Side-chain changes in an antibody Fv modelled against a Bacillaceae endospore appendages core domain-containing protein

The binder covers a surface of strands and connecting loops on its target, an endospore appendages core domain-containing protein from Bacillaceae. The patch is uncharged and rich in small residues, chiefly glycine, alanine, threonine and valine, so it offers modest nonpolar surfaces along with backbone and side-chain groups that can form hydrogen bonds. All structures and binding outcomes here are computed predictions, not experimental measurements.

Target sequence: MCNSGCNTCCSPAQFFQEKICGNYVGTGTVVQVWSAPAGSYISGTFEIFNPTSNTALATGTVTPSGTITPSPGDSASISLNSPTTSFSINAAAGDTGTFCITLYKRIVA

Starting Fv: VH: EVQLVESGGGLVQPGGSLRLSCAASGFTSEYSQNHWVRQAPGKGLEWVASIDEEYGSTSYADSVKGRFTISADTSKNTAYLQMNSLRAEDTAVYYCARLTVDYDDESGRRKLDIYWGQGTLVTVSS VL: DIQMTQSPSSLSASVGDRVTITCRASQSIDIYLAWYQQKPGKAPKLLIYSASTLASGVPSRFSGSRSGTDFTLTISSLQPEDFATYYCQQGNNPPTFGQGTKVEIK

Folding the sequences together gives this model.
Amino acid sequence: MCNSGCNTCCSPAQFFQEKICGNYVGTGTVVQVWSAPAGSYISGTFEIFNPTSNTALATGTVTPSGTITPSPGDSASISLNSPTTSFSINAAAGDTGTFCITLYKRIVA
Amino acid sequence: EVQLVESGGGLVQPGGSLRLSCAASGFTSEYSQNHWVRQAPGKGLEWVASIDEEYGSTSYADSVKGRFTISADTSKNTAYLQMNSLRAEDTAVYYCARLTVDYDDESGRRKLDIYWGQGTLVTVSS
Amino acid sequence: DIQMTQSPSSLSASVGDRVTITCRASQSIDIYLAWYQQKPGKAPKLLIYSASTLASGVPSRFSGSRSGTDFTLTISSLQPEDFATYYCQQGNNPPTFGQGTKVEIK
């Protein structure tokens, strides 16, 4: 709450959250599962769920940097407080799982 | 029965354009990707481009980036390679390849397969 | 880009011989390596994916192995139909092939 002598209250910081979840099918090749123009988001959390039925590590790669490698039966996440532009997954052929991306952008005006 | 048929190859002058097509039939798969791989006469294999069925994401070799465009029309079950600004070094046999992943009841696991077309020759010369 | 260095570039062998072909990746590619066979005038055929998993319909005389960034295709007892050119391919973006190894009859 602003001081009583102020004609305007302090505005709370406004953020917009976007959450994107999907499935991945391992092919032994890297698949980009999400991308956005540079500067679209200020931070994000990237998650991979690697089920116990899978056979190998899954690898998630965030551009410009960030890597997560959950083992079968585990999940892994990375939170980045800098702009990100893509997320890619490579998994062994025949492995499947899910990923989730939580992204934030500041609302201006 | 599964089949991949390439078309659209031929002779073209440098700087010209061609569009290759890869018509697929008989495919019923949980997941697929479409790829183009080329082979210059007497040379090895070079990956050119790919498109993912699930996310529509595309990838290109550095040698073709900005000149070639891969696309797919799921209603016609056909992938395309639009080739612009062609150069003599683009002369090759172009193969369409389809990577599939399906559950295999016999093994109880998902298996990867790659199906290939017969190849179509692209010749770039003046 | 990840370079795949394949050796030897060619070899001569007799039916029944054990044949070994190697690929070395310029950086880590985990297990994401495939082996292909190509006969003259034909499209390539997948032999092995994920470094050591046999593709459907591939004879058990073919096997693959990995040691770090070194990958090996082995044919335990060469058959007449195995005379072909073999390529390795890594699956990271962008995918790249080795230069190929031609296996010829001695």
């Amino acid at each position: 709450m602003c001081n009583s002598g102020c004609n305007t209250c302090c505005s709370p910081a406004q953020f917009f959250q976007e959450k994107i979840c999907g499935n991945y099918v391992g092919t032994g090749t890297v698949v980009q599962v999400w991308s956005a123009p540079a500067g679209s988001y200020i931070s994000g959390t990237f998650e991979i769920f690697n089920p116990t039925s899978n056979t190998a590590l899954a690898t998630g790669t965030v551009t410009p940097s960030g890597t997560i490698t959950p083992s079968p039966g585990d999940s892994a996440s990375i939170s980045l407080n800098s702009p990100t532009t893509s997320f890619s997954i490579n998994a062994a052929a025949g492995d499947t799982g899910t990923f989730c991306i939580t992204l934030y952008k500041r609302i201006v005006a | 029965e599964v089949q991949l048929v390439e078309s659209g190859g031929g002779l073209v002058q440098p700087g010209g354009s061609l569009r290759l097509s890869c018509a697929a039939s008989g495919f019923t798969s949980e997941y697929s990707q479409n790829h183009w791989v080329r082979q210059a006469p007497g040379k090895g294999l070079e990956w050119v481009a790919s498109i993912d069925e699930e996310y529509g994401s595309t990838s290109y070799a550095d040698s073709v980036k900005g000149r070639f465009t891969i696309s797919a029309d799921t209603s016609k079950n056909t992938a395309y390679l639009q080739m612009n600004s062609l150069r003599a070094e683009d002369t090759a046999v172009y193969y369409c390849a389809r990577l599939t992943v399906d559950y295999d009841d016999e093994s109880g696991r998902r298996k990867l397969d790659i199906y290939w077309g017969q190849g179509t020759l692209v010749t770039v010369s003046s | 880009d990840i370079q795949m260095t394949q050796s030897p570039s060619s070899l001569s062998a007799s039916v029944g011989d054990r044949v070994t072909i190697t690929c070395r990746a310029s950086q880590s590619i985990d297990i994401y390596l495939a082996w292909y066979q190509q006969k003259p005038g034909k499209a390539p055929k997948l032999l092995i994916y994920s470094a050591s998993t046999l593709a459907s319909g591939v004879p058990s005389r073919f096997s693959g192995s990995r040691s770090g960034t070194d990958f090996t295709l082995t044919i335990s007892s060469l058959q007449p139909e195995d005379f072909a050119t073999y390529y390795c391919q890594q699956g990271n973006n962008p995918p790249t092939f080795g230069q190929g190894t031609k296996v010829e009859i001695k």

Residues are numbered sequentially along each chain, not by an antibody scheme. Each trial changes the best design so far, called the reference, and is compared with it.

In trial 1, heavy-chain D52E is favored by the calculation and enters the reference. This CDR-H2 residue rests against target V31 both before and after. Glutamate keeps the charge and adds a methylene, which may fit the valine better, although the unchanged contact does not establish a cause.

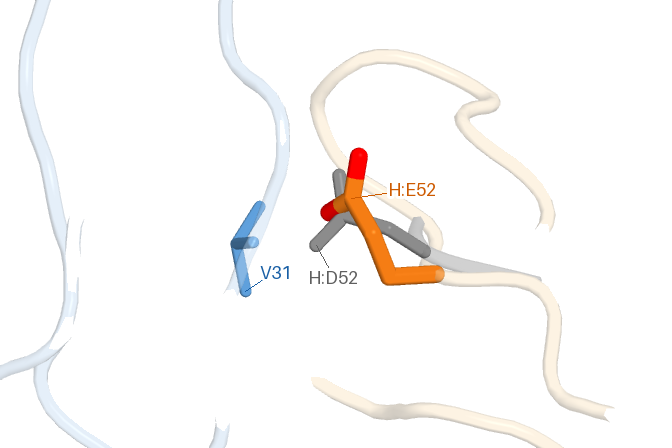
Heavy-chain D52E beside target V31, with the old side chain in gray, the new one in orange and the target residue in blue. These views use one predicted model apiece and draw its polar contacts as dashes; a bond that most other predictions lack is treated as absent in the text.

Trial 2, light-chain N93Y, ranks lower and is discarded. The CDR-L3 asparagine lies against target V30, whereas the tyrosine only grazes it. The ring apparently cannot settle where the smaller amide sits.

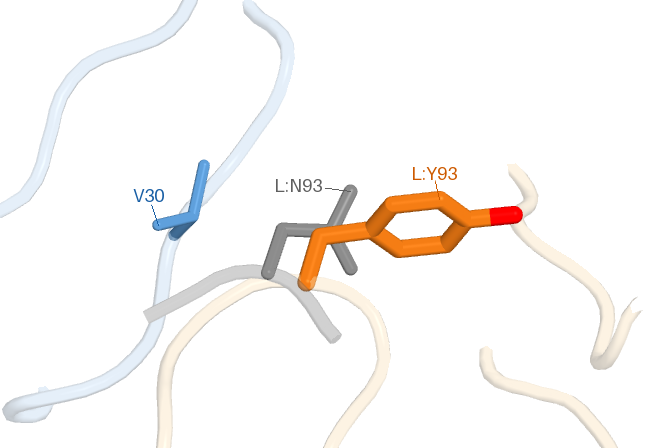
Light-chain N93Y with target V30.

Light-chain Y49W, in trial 3, is computed to be unfavorable and is not kept. Either ring at this framework position meets target A93, and heavy-chain Q33 gains contact with target T27. The contacts do not explain the decline, though the larger indole may be harder to accommodate.

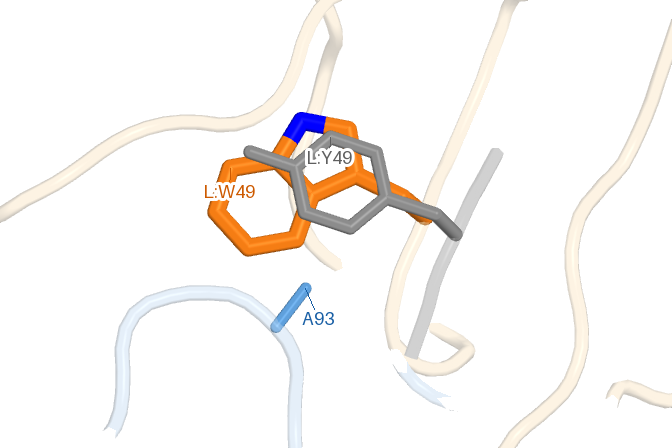
Light-chain Y49W next to target A93.

Trial 4 makes heavy-chain R110Q, which is predicted to be harmful, so arginine stays. Both side chains at this CDR-H3 position lie against target G94 and T96. Glutamine is shorter and uncharged, but no salt bridge to the target is lost, and the cause is unclear.

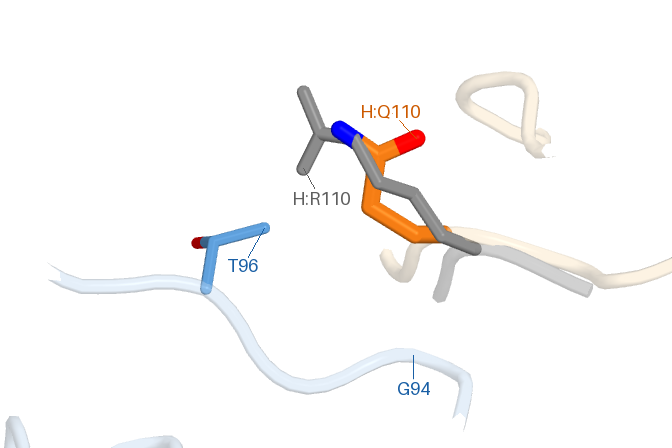
Heavy-chain R110Q with target G94 and T96.

In trial 5, light-chain Y49A is predicted to be beneficial and is carried forward. Alanine scarcely reaches target A93, which the tyrosine covered. Elsewhere, light-chain D30 gains a hydrogen bond to target T59, and light-chain Y32 bonds to that threonine's side chain and backbone. Heavy-chain Q33 loses its hydrogen bond to target T29, and heavy-chain L99 its contact with target T27. Given the tryptophan result, less bulk here plausibly lets CDR-L1 settle more favorably.

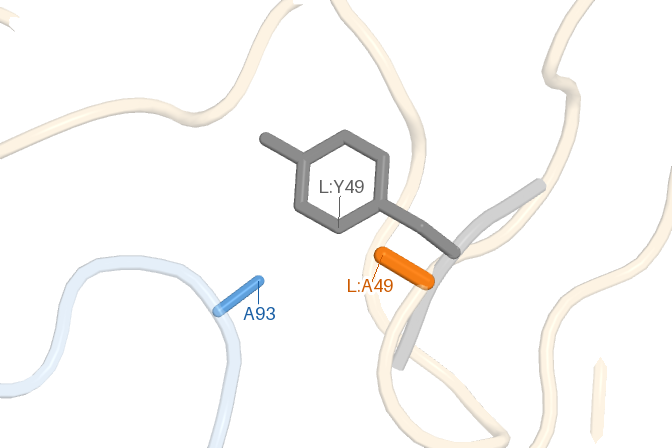
Light-chain Y49A next to target A93.

The calculation disfavors heavy-chain Y55H in trial 6, and the reference stands. The CDR-H2 tyrosine hydrogen-bonds to the backbone of target N23 and lies against target V33 and F99. Histidine retains only the valine contact, probably because it is too short to span this site.

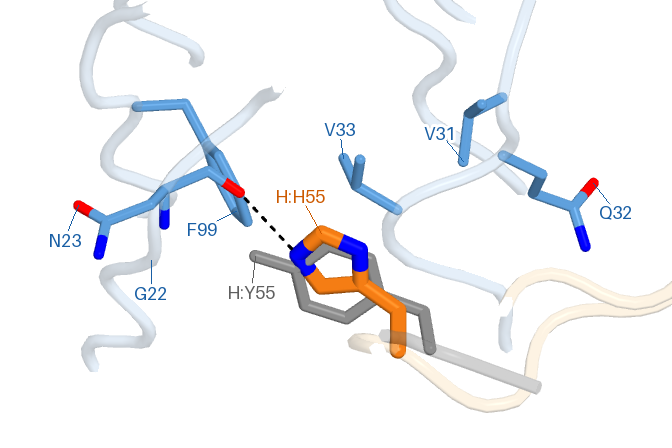
Heavy-chain Y55H among target G22, N23, V31, Q32, V33 and F99.

Trial 7, heavy-chain Y31W, ranks far lower and is dropped. The CDR-H1 ring still covers target V25 and T27, but hydrogen bonds disappear between heavy-chain Q33 and target T27, light-chain D30 and target T59, and the light-chain G91 backbone and target N90. Losses across both chains suggest that the bulkier ring shifts how the whole Fv sits.

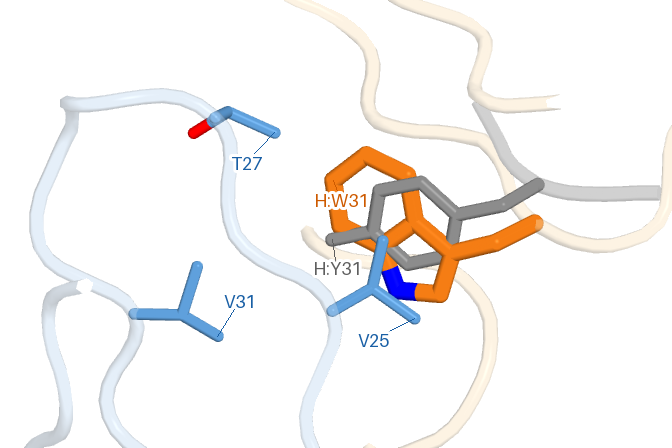
Heavy-chain Y31W with target V25, T27 and V31.

Heavy-chain L112R, in trial 8, is predicted to be strongly deleterious and is rejected. The CDR-H3 leucine sits against target T27 and A93, while the arginine cannot be placed reliably. A long, charged side chain may suit these small, uncharged residues poorly, but no dependable contacts support that reading.

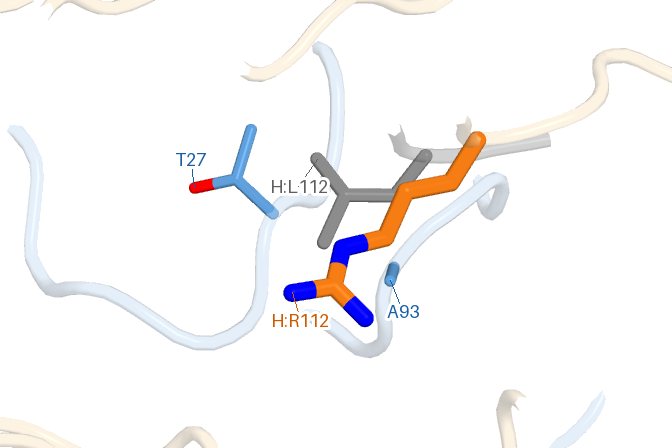
Heavy-chain L112R near target T27 and A93.

In trial 9, light-chain G91K is computed to be highly unfavorable, and glycine remains. The backbone of this CDR-L3 glycine hydrogen-bonds to the target V30 backbone and to target N90. Lysine gives up these bonds and lies against target G28 and T29, while light-chain D30 and Y32 lose their bonds to target T59. New contacts of heavy-chain L99 with target T27 and light-chain Y32 with target A92 do not compensate. The side chain seems to prevent a close backbone approach.

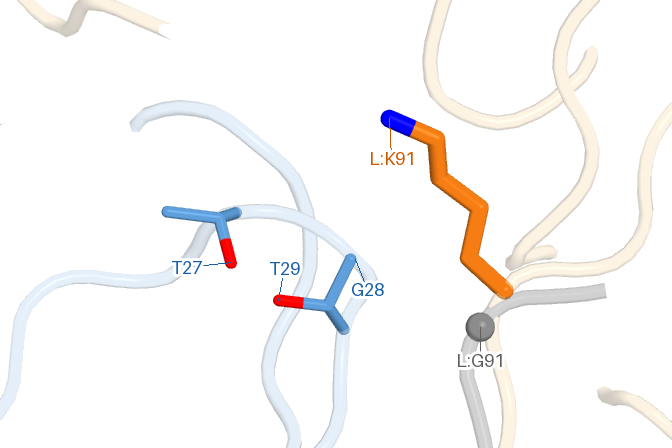
Light-chain G91K with target T27, G28 and T29.

Trial 10, light-chain D30Y, ranks higher and becomes the reference. The CDR-L1 aspartate's hydrogen bond to target T59 gives way to a tyrosine that covers target A56 and L57 and bonds to the L57 backbone. An aromatic ring with a hydroxyl plausibly suits this nonpolar loop better than a carboxylate. Heavy-chain Q33 regains its bond to target T29, heavy-chain L99 returns to target T27, and light-chain N92 meets target V30. Meanwhile, light-chain I31 leaves target A92, and light-chain Y32 loses its bonds to the backbone of target L57 and T59.

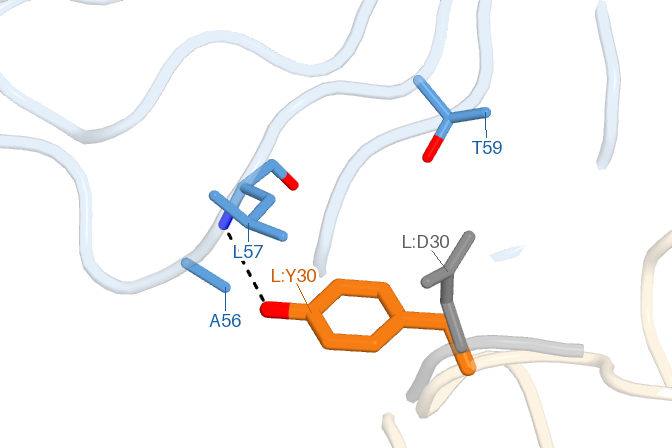
Light-chain D30Y beside target A56, L57 and T59.

Heavy-chain L99N, in trial 11, is predicted to be neutral and is not adopted. The CDR-H3 leucine rests on target T27, whereas asparagine only brushes target T27 and T29. Light-chain Y32 recovers its bond to the target L57 backbone, but heavy-chain Q33 loses its bond to target T29 and light-chain N92 its contact with target V30. The leucine's contribution appears small or replaceable.

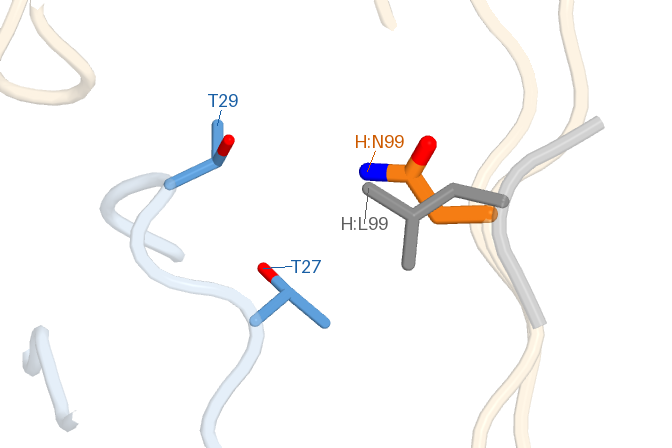
Heavy-chain L99N with target T27 and T29.

In trial 12, heavy-chain Y55R ranks about level with the reference, which is retained. Arginine loses target F99 but keeps target V33 and the hydrogen bond to the target N23 backbone. Light-chain Y32 gains a bond to the target L57 backbone, and the light-chain G91 backbone to target N90. The heavy chain loses the bond from its Q33 to target T29, and the packing of its S57 and L99 against target Q32 and T27, respectively. Set beside histidine, this suggests that reaching target N23 matters more than having a ring.

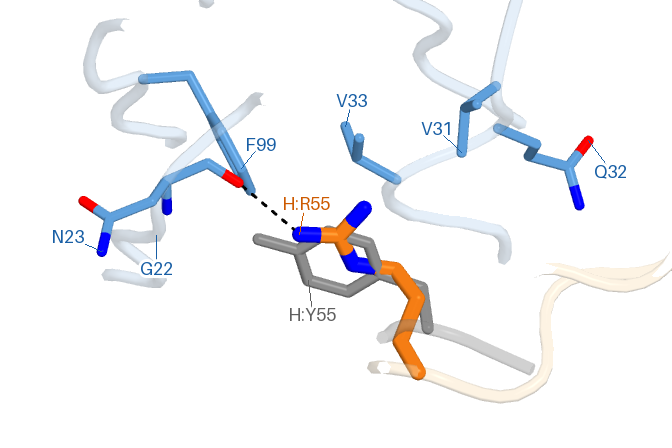
Heavy-chain Y55R among target G22, N23, V31, Q32, V33 and F99.

Trial 13 makes light-chain G91A, which is disfavored by the calculation and set aside. Alanine touches target T29, but the backbone bond to target V30 is lost, as is the bond from light-chain N92 to target N90. As with lysine, the likely cause is crowding, here by a mere methyl group.

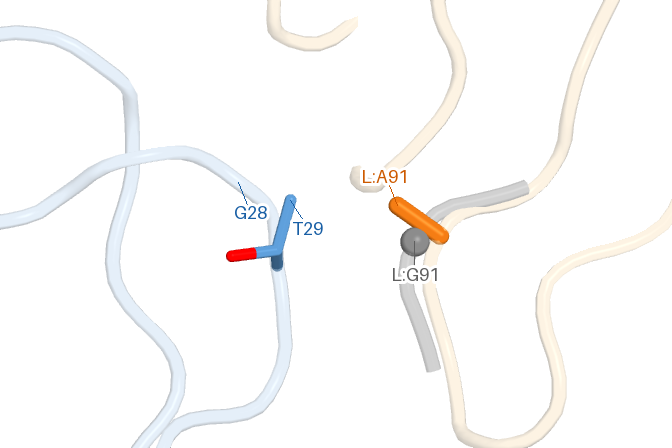
Light-chain G91A with target G28 and T29.

Light-chain N92D, in trial 14, is predicted to be harmless but brings no gain, so asparagine stays. The CDR-L3 amide lies against target V30 and hydrogen-bonds to target N90; aspartate lacks the bond and only skims the valine. These interactions may therefore contribute little on balance.

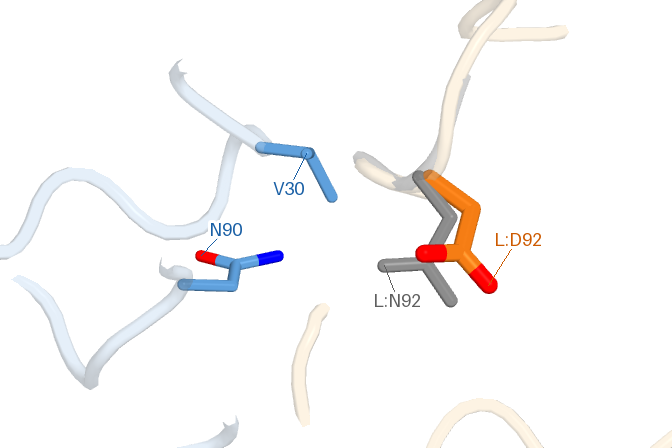
Light-chain N92D near target V30 and N90.

In trial 15, heavy-chain R110T is predicted to be neutral and leaves the reference unchanged. Threonine keeps the contact with target T96 and replaces packing against target G94 with a hydrogen bond to its backbone. Neighboring heavy-chain R109 now touches target G94 and bonds to the backbone of target S53 and G94. These additions, not seen with glutamine, may offset the loss of arginine.

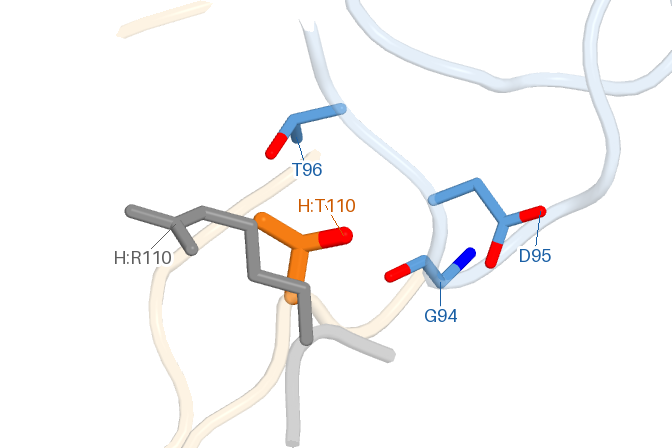
Heavy-chain R110T with target G94, D95 and T96.

The best design overall is the reference from trial 10, carrying heavy-chain D52E and light-chain D30Y+Y49A. It ranks far higher than the starting Fv, and its interface is predicted with confidence.

Final Fv: VH: EVQLVESGGGLVQPGGSLRLSCAASGFTSEYSQNHWVRQAPGKGLEWVASIEEEYGSTSYADSVKGRFTISADTSKNTAYLQMNSLRAEDTAVYYCARLTVDYDDESGRRKLDIYWGQGTLVTVSS VL: DIQMTQSPSSLSASVGDRVTITCRASQSIYIYLAWYQQKPGKAPKLLIASASTLASGVPSRFSGSRSGTDFTLTISSLQPEDFATYYCQQGNNPPTFGQGTKVEIK

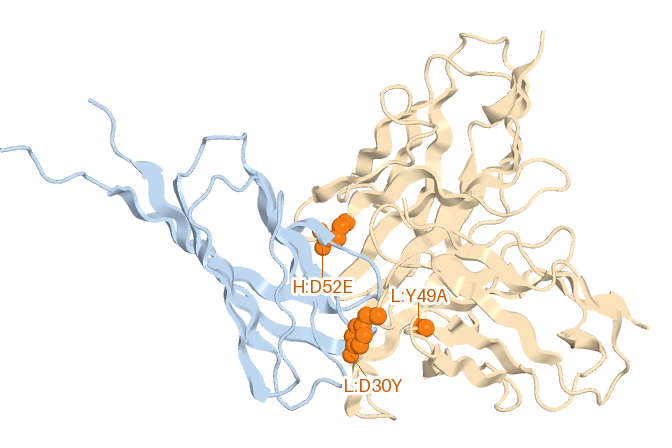
The whole final complex, with the target in pale blue, the binder in pale orange and the side chains that differ from the start as orange spheres.

The predictions favor a binder that fits closely against this target's small side chains and hydrogen-bonds to its backbone. On the heavy chain, they favor tyrosine at position 31 over target V25 and T27, leucine at 112 against target T27 and A93, and glutamate over aspartate at 52 beside target V31. Heavy-chain position 55 appears to need a donor long enough to reach the target N23 backbone, either tyrosine or arginine. On the light chain, they favor tyrosine at 30 against target A56 and L57, a small residue at 49, and glycine at 91 for backbone pairing with target V30. Heavy-chain Q33 and S57 and light-chain Y32 and S50 also form hydrogen bonds in the final model, but no trial tests them.

The calculation tolerates heavy-chain L99N, heavy-chain R110T and light-chain N92D individually. It argues against histidine at heavy-chain 55, glutamine at heavy-chain 110, and large rings at light-chain 49 and 93. The changes it disfavors most are tryptophan at heavy-chain 31, arginine at heavy-chain 112 and lysine at light-chain 91, where even alanine is predicted to be harmful.